# Nanobody design review: aryl-sulfate sulfotransferase from Labrys

Target sequence: MKSKVVKRSIVIAGHKTSVSLEDAFWETLKELAAKRDLTLSDVVAEIDATRAQGNLSSAIRLFVLENVRRG

Starting nanobody, numbered sequentially along the chain: QVQLQESGGGLVQAGGSLRLSCAASGTDVWFLGWGWYRQAPGKQREWVAGISWNGETKYADFVKGRFTISRDNAKNTVFLQMNSLKPEDTAVYYCNRLVGWGRPPGDPWGKGTQVTVSS

A model of the two together, with the target as the first chain:
Amino acid sequence: MKSKVVKRSIVIAGHKTSVSLEDAFWETLKELAAKRDLTLSDVVAEIDATRAQGNLSSAIRLFVLENVRRG
Amino acid sequence: QVQLQESGGGLVQAGGSLRLSCAASGTDVWFLGWGWYRQAPGKQREWVAGISWNGETKYADFVKGRFTISRDNAKNTVFLQMNSLKPEDTAVYYCNRLVGWGRPPGDPWGKGTQVTVSS
């Protein structure tokens, strides 16, 4: 899979933060949230608030991976 | 239209055990994190335990070692196993979405399930 990491801004809990993700992960994250009528910000906020990882972008990739493997 | 139904409470002697259940509909309990909260009369609702989207668990300091949170994806249910119960554990227990460790969610609450521990 050829992928370019793209830096993106998102607001979570009133704070602007950056995540660096390949388009495939970003688009899949949006799809997973939309399927459940959740905003992207709500899902990312939950991942950020409960992550064991020190890196939010890595936590998002793992979240997406786990959901794809289940589906 | 997420609906939550807490059950499994009751009257138990100190040192006893109870297993609480939170059955969910309209959402998947494994997609994001879930937690247990409790409220004693005249007190604020407080976080008890949480299980994150990736299965990590954490507990409030006062319950660590006595309670275990878990979930069953097939039943779409979250559990709280409570052992070595104390009178100070008496409260109505609620489940809800996990917002972060120790933080109350802003989402609506269910009716809860009463736990009463006699001395």

All structures and effects on binding described here were computed predictions, not measurements.

## 1. F31Y+L98M

F31Y+L98M scored below the starting design, which remained the incumbent. In the binder, F31 of CDR1 had nestled among target L32, R36, L38, F63 and N67, while L98 of CDR3 had rested on target T50. The mutant could not be placed reliably. A tyrosine hydroxyl may have suited that largely nonpolar site poorly, but its effect was not separated from that of L98M.

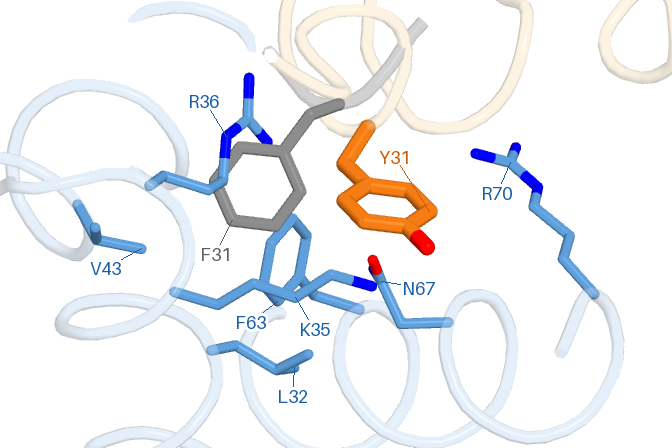
F31Y is shown with the old side chain in gray, the new one in orange, and target residues including L32, R36 and F63 in blue. Here and below, any dashes link polar atoms that lie close in one sampled model; the discussion ignores those that don't recur across predictions.

## 2. S52A+N54D

S52A+N54D was expected to help, and both CDR2 changes were carried forward. Binder A52 only grazed target T50, as the serine had, and neither residue at position 54 made a lasting contact. The pair removed a hydroxyl and added a negative charge, but the contacts did not explain the gain.

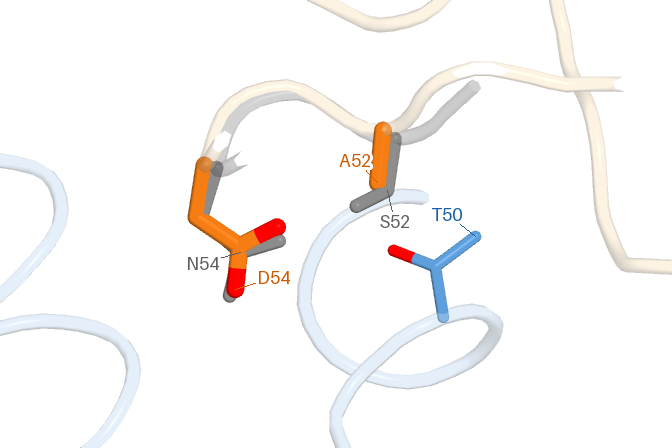
S52A+N54D is shown with target T50.

## 3. L98R+V99Y

L98R+V99Y scored below the incumbent. In CDR3, R98 exchanged leucine's packing against target T50 for a salt bridge to target E46. Y99 reached target L38 and D42, where valine had only brushed A49. Other contacts formed too, but binder W30 lost its backbone hydrogen bond to target R70, and binder L32 left target F63. The gains may have come at the expense of how CDR1 sat.

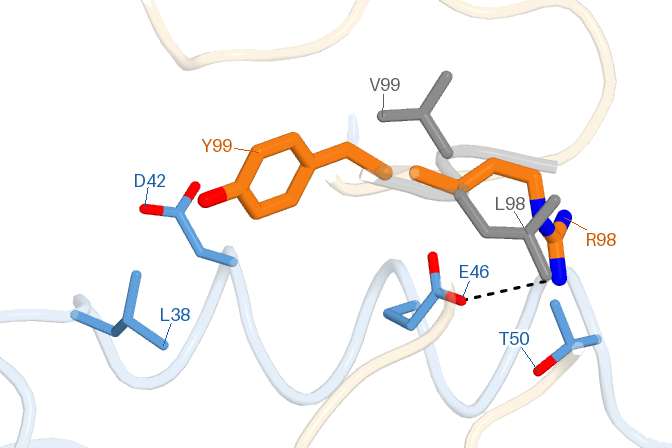
L98R+V99Y is shown with target L38, D42, E46 and T50.

## 4. F31Y+W101V

F31Y+W101V was expected to hurt badly. Binder F31 had occupied the site around target L38 and F63, while W101 in CDR3 had lain against target T50 and hydrogen-bonded to its backbone. Valine offered neither a broad ring nor a side-chain donor. No dependable complex emerged, possibly because two anchoring points were disturbed together.

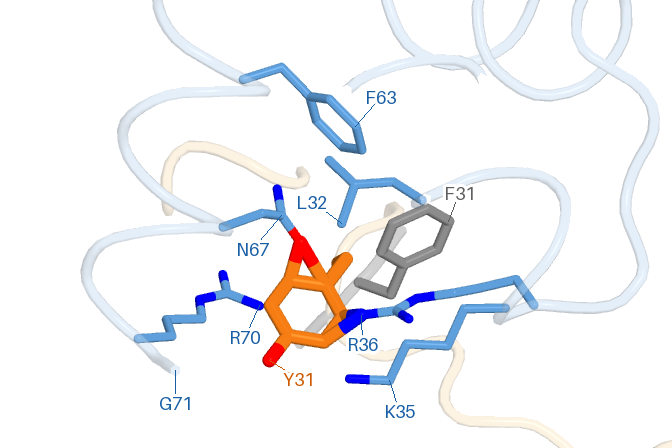
F31Y is shown with target residues including L32, R36, F63 and N67.

## 5. A52Y+W101S

The A52Y+W101S mutant scored below the incumbent. Binder Y52 reached target E46 and T50, and binder W53 gained a hydrogen bond to T50. In CDR3, however, S101 merely skimmed target A49, giving up tryptophan's packing and hydrogen bond at T50, and L98 also left that threonine. A new ring in CDR2 apparently could not replace the one removed from CDR3.

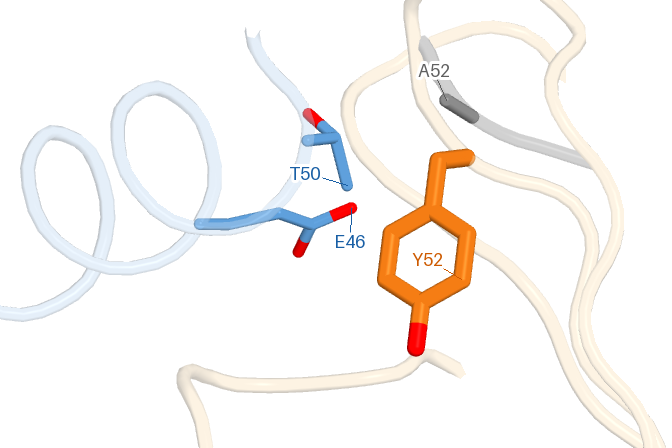
A52Y is shown with target E46 and T50.

## 6. G33T+L98F

G33T+L98F was expected to hurt. Position 33 in CDR1 kept its backbone hydrogen bond to target E46, with no new contact from the threonine side chain. Binder F98 lost leucine's packing on target T50 and hardly reached E46, while the bond from binder W30 to target R70 disappeared. Extra bulk at either position may have shifted the loops.

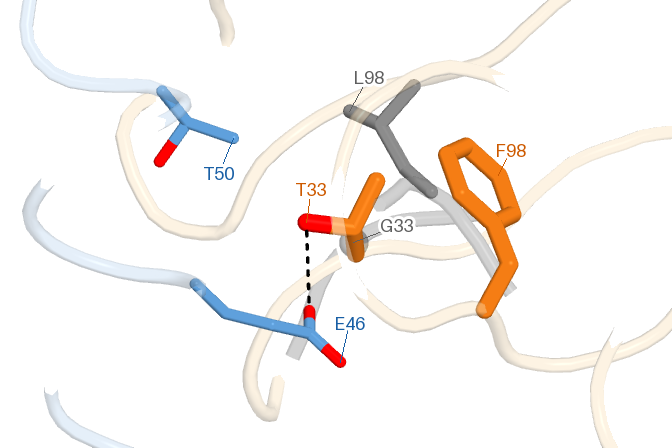
G33T+L98F is shown with target E46 and T50.

## 7. W30M+V99K

W30M+V99K scored above the incumbent and replaced it. In CDR1, M30 preserved both the packing and the backbone hydrogen bond with target R70. Binder K99 stayed peripheral, lightly touching target E46 and A49, and binder W53 gained contact with target I47. Flexible methionine may have fitted the arginine better, or lysine may have complemented the nearby glutamate; neither change was tested alone.

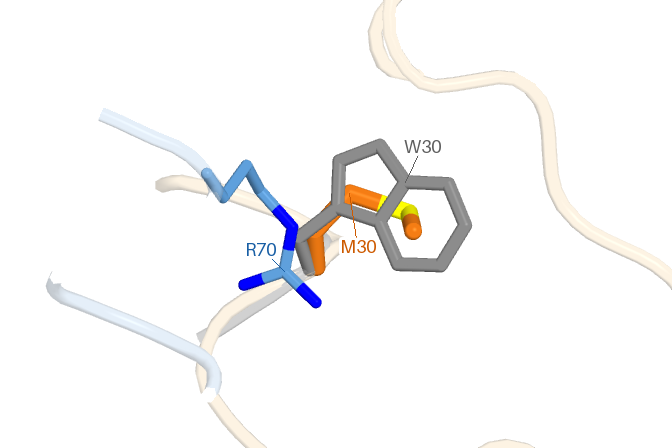
W30M is shown with target R70.

## 8. G33Y+W101N

G33Y+W101N scored far below the new incumbent. Binder Y33 settled against target T50, while N101 lost tryptophan's hold there. The salt bridge from binder R97 to target E46 vanished, as did packing by binder W53 on I47 and L98 on T50. New links from binder G100 to target E46 and from R103 to target D42 suggested that CDR3 had rearranged without making up the loss.

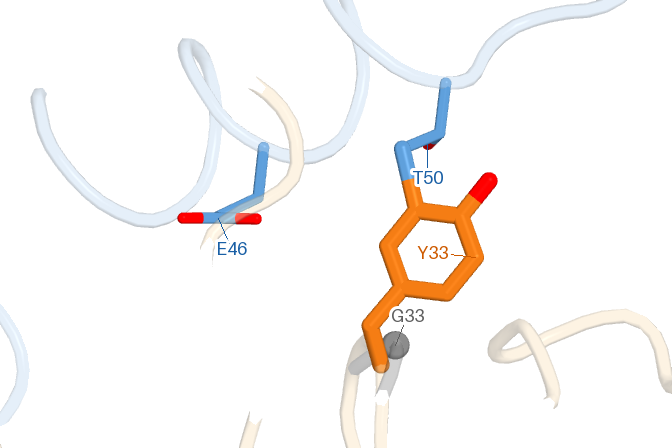
G33Y is shown with target E46 and T50.

## 9. M30Y+W101F

M30Y+W101F was expected to hurt. Binder Y30 still lay against target R70 but lacked the backbone hydrogen bond, and F101 still met target T50. The lost bond or the smaller ring at 101 could have been responsible, although both packing partners were retained.

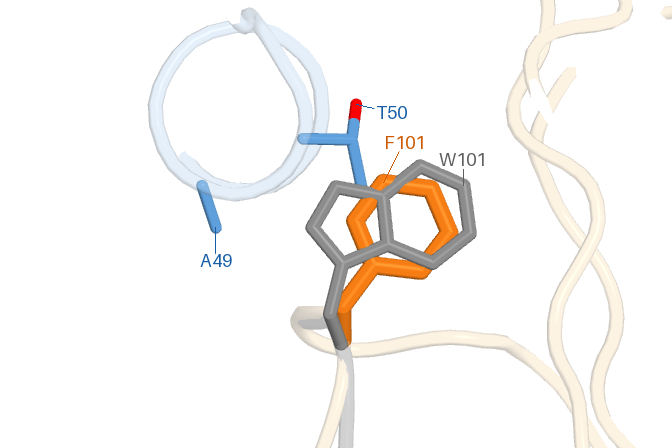
W101F is shown with target A49 and T50.

## 10. M30Y+A52S

M30Y+A52S also scored below the incumbent. This time binder Y30 kept both interactions with target R70, so a broken hydrogen bond could not be a general explanation for tyrosine there. Binder S52 remained at the edge of target T50, and binder W53 lost contact with target E66. The contacts gave little indication of which change mattered.

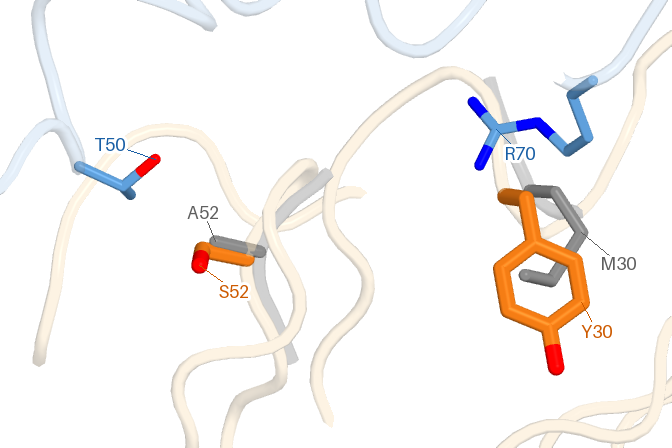
M30Y+A52S is shown with target T50 and R70.

## 11. W53Y+G100V

W53Y+G100V was expected to help greatly and became the incumbent. In CDR2, W53 had contacted target I47, L62, F63 and E66; Y53 kept I47 and F63 and exchanged the others for R51. Its smaller ring and polar tip plausibly suited a hydrophobic patch bordered by arginine.

Binder V100, like the glycine, only skirted target A49 and T50, though it might have stiffened CDR3. The gain came despite binder F31 losing target V43 and binder L98 losing target T50.

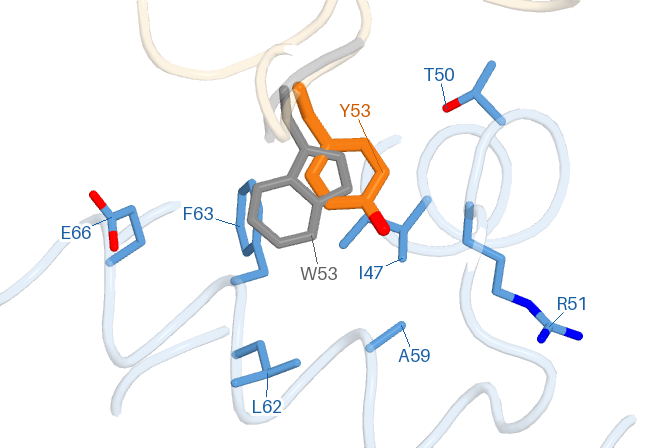
W53Y is shown with target residues including I47, R51, L62 and F63.

## 12. Y53H+D54P

The Y53H+D54P mutant scored far below the incumbent. Binder H53 held target F63 but not I47 or R51, and P54 lost aspartate's faint contact with target A52. Target R70 gained binder D28 and N73 as partners while losing its hydrogen bond to M30. Histidine may have been too small or polar to span the patch, and proline may have distorted CDR2.

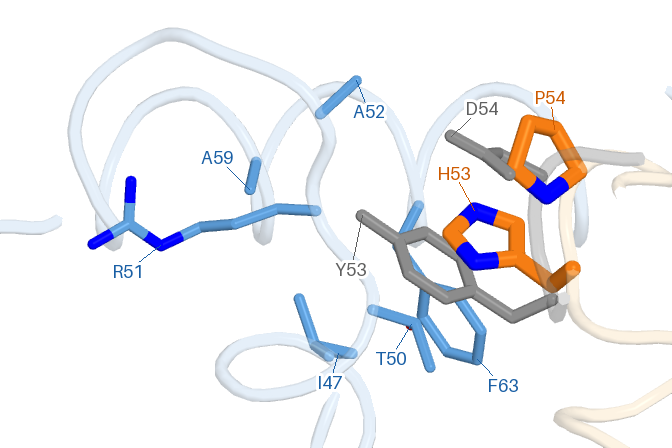
Y53H+D54P is shown with target residues including I47, R51, A52 and F63.

## 13. Y53W+K99T

Y53W+K99T was expected to hurt considerably. The restored tryptophan met target L62 and F63, leaving I47 and R51. Binder T99 lost lysine's glancing contacts, and binder W101 no longer hydrogen-bonded to target T50. Because V100 was still present, the result hinted that tyrosine had contributed to the earlier gain, although K99T clouded the comparison.

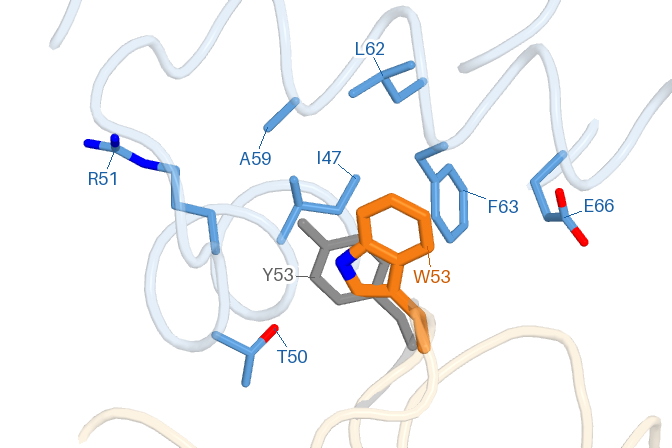
Y53W is shown with target residues including I47, R51, L62 and F63.

## 14. Y53L+L98E

Y53L+L98E scored far below the incumbent, and its position on the target was uncertain. Leucine removed the binder ring that had spanned target I47, R51 and F63. Glutamate introduced a negative charge where binder L98 had lain close to target E46. Lost aromatic packing and charge repulsion were both plausible causes.

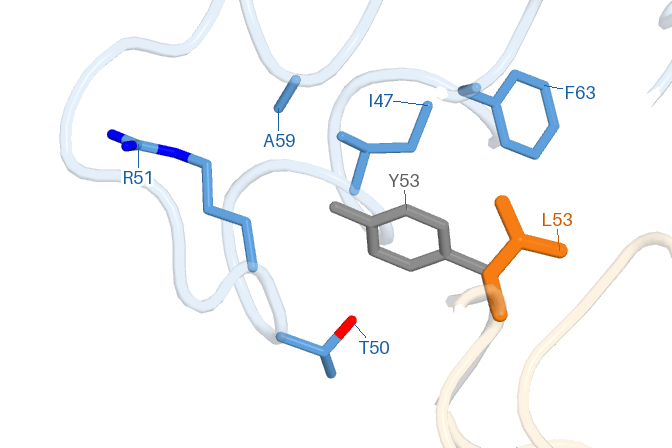
Y53L is shown laid onto the incumbent's pose, with target residues including I47, R51 and F63.

## 15. Y53W+W101F

Y53W+W101F was expected to hurt severely. Binder W53 again met target L62 and F63 without I47 or R51. F101, whose ring could not donate a hydrogen bond, moved from target T50 to A13. Binder F31 and V100 picked up contacts, but binder L32 left target V43 and the bridge from binder R97 to target E46 broke. Exchanging one aromatic for another at these positions thus appeared to unsettle the wider interface.

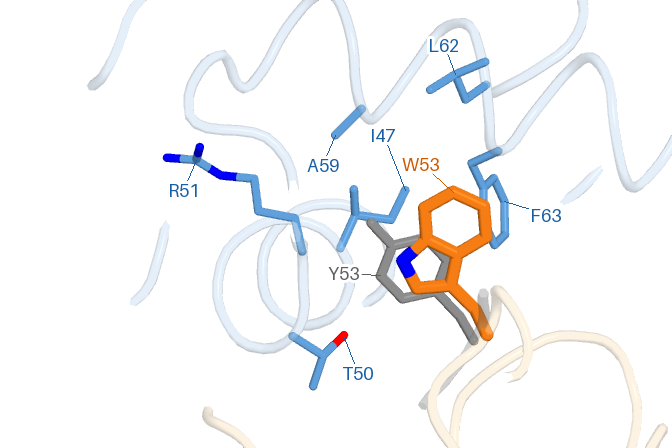
Y53W is shown with target I47, T50, R51, A59, L62 and F63.

## 16. F31S+E56R

F31S+E56R scored far below the incumbent and yielded no trustworthy arrangement. Serine probably left the site among target L32, L38 and F63 unfilled. The charge reversal in CDR2, where E56 had only brushed target T50 and A52, may have added to the cost.

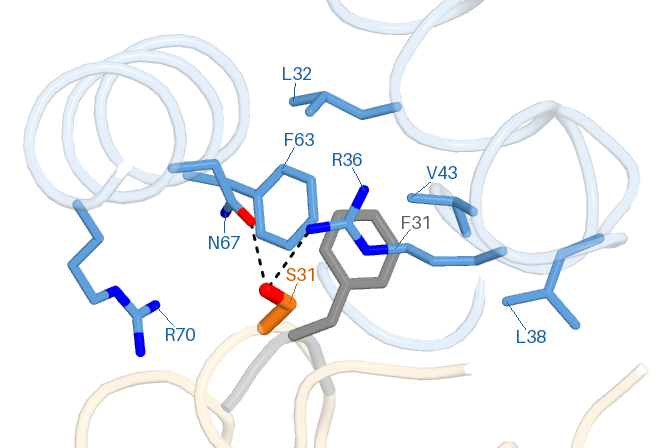
F31S is shown with target residues including L32, R36, L38 and F63.

## 17. Y53W+R103K

The Y53W+R103K mutant scored below the incumbent. Binder W53 spread over target I47, A59, L62 and F63 but missed R51. Neither arginine nor lysine at CDR3 position 103 had a stable target contact. With so conservative a companion change, this was the clearest suggestion that tyrosine's fit mattered more than tryptophan's greater surface.

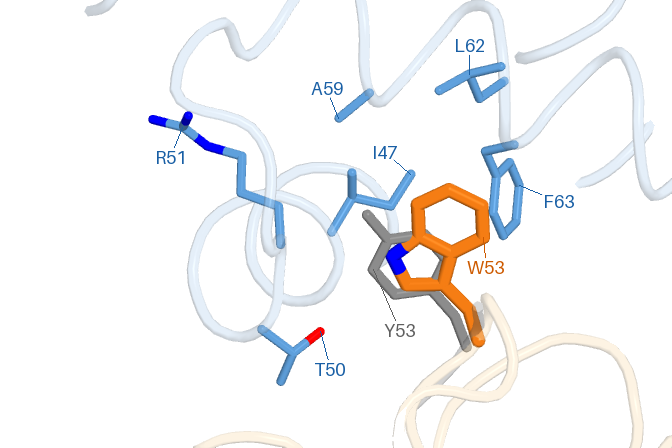
Y53W is shown with target residues including I47, R51, A59, L62 and F63.

## 18. F31L+R97H

F31L+R97H was expected to hurt substantially, and the mutant could not be confidently positioned. Leucine kept binder position 31 hydrophobic but lacked the flat ring that had met target F63 and its neighbours. Histidine, shorter and mostly neutral, was unlikely to preserve the salt bridge from CDR3 to target E46. Either loss could have explained the drop.

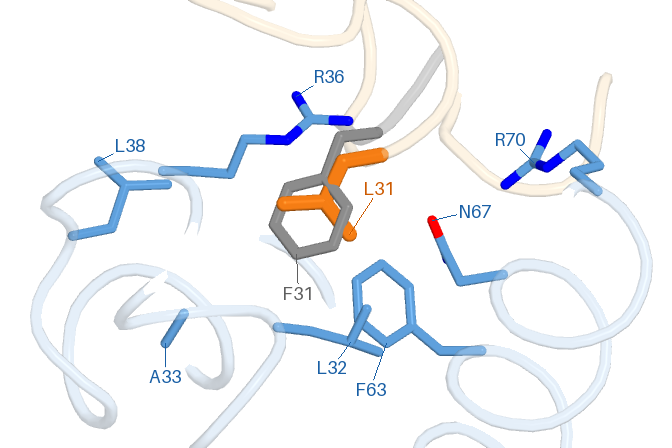
F31L is shown with target residues including L32, R36, L38 and F63.

## The resulting design and what the predictions favored

The best design was mutant 11, which carried W30M+S52A+W53Y+N54D+V99K+G100V. It scored far above the start, and its interface was predicted with confidence.

Final sequence: QVQLQESGGGLVQAGGSLRLSCAASGTDVMFLGWGWYRQAPGKQREWVAGIAYDGETKYADFVKGRFTISRDNAKNTVFLQMNSLKPEDTAVYYCNRLKVWGRPPGDPWGKGTQVTVSS

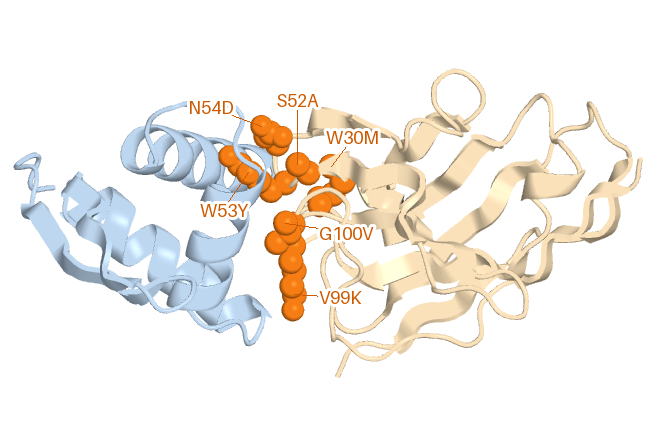
The final complex is shown with the target in pale blue, the binder in pale orange, and side chains that differ from the start as orange spheres.

In CDR1, the predictions favored phenylalanine at 31, set among target L32, R36, L38, F63 and N67. Around it, acidic D28 paired with target R36, and flexible M30 lay along target R70 with a backbone hydrogen bond. Binder L32 supplied aliphatic packing against target V43, E46 and F63, while G33 bonded to E46 through its backbone and needed no side chain.

In CDR2, they favored tyrosine at 53, spanning target I47, R51 and F63. In CDR3, they favored the long, positive R97 opposite target E46, and W101, whose ring both covered target T50 and hydrogen-bonded to its backbone. Binder A52, D54, K99 and V100 arrived in improved mutants but made little contact, so their individual value remained unclear.

The predictions disfavored every mutant that replaced binder F31, R97 or W101, or Y53 once it was present. The same held for enlarging G33, replacing L98 or placing tyrosine at 30. All changes came in pairs, so these preferences were inferences, best supported at 31, 53 and 101. New contacts were a poor trade when they displaced those aromatic anchors.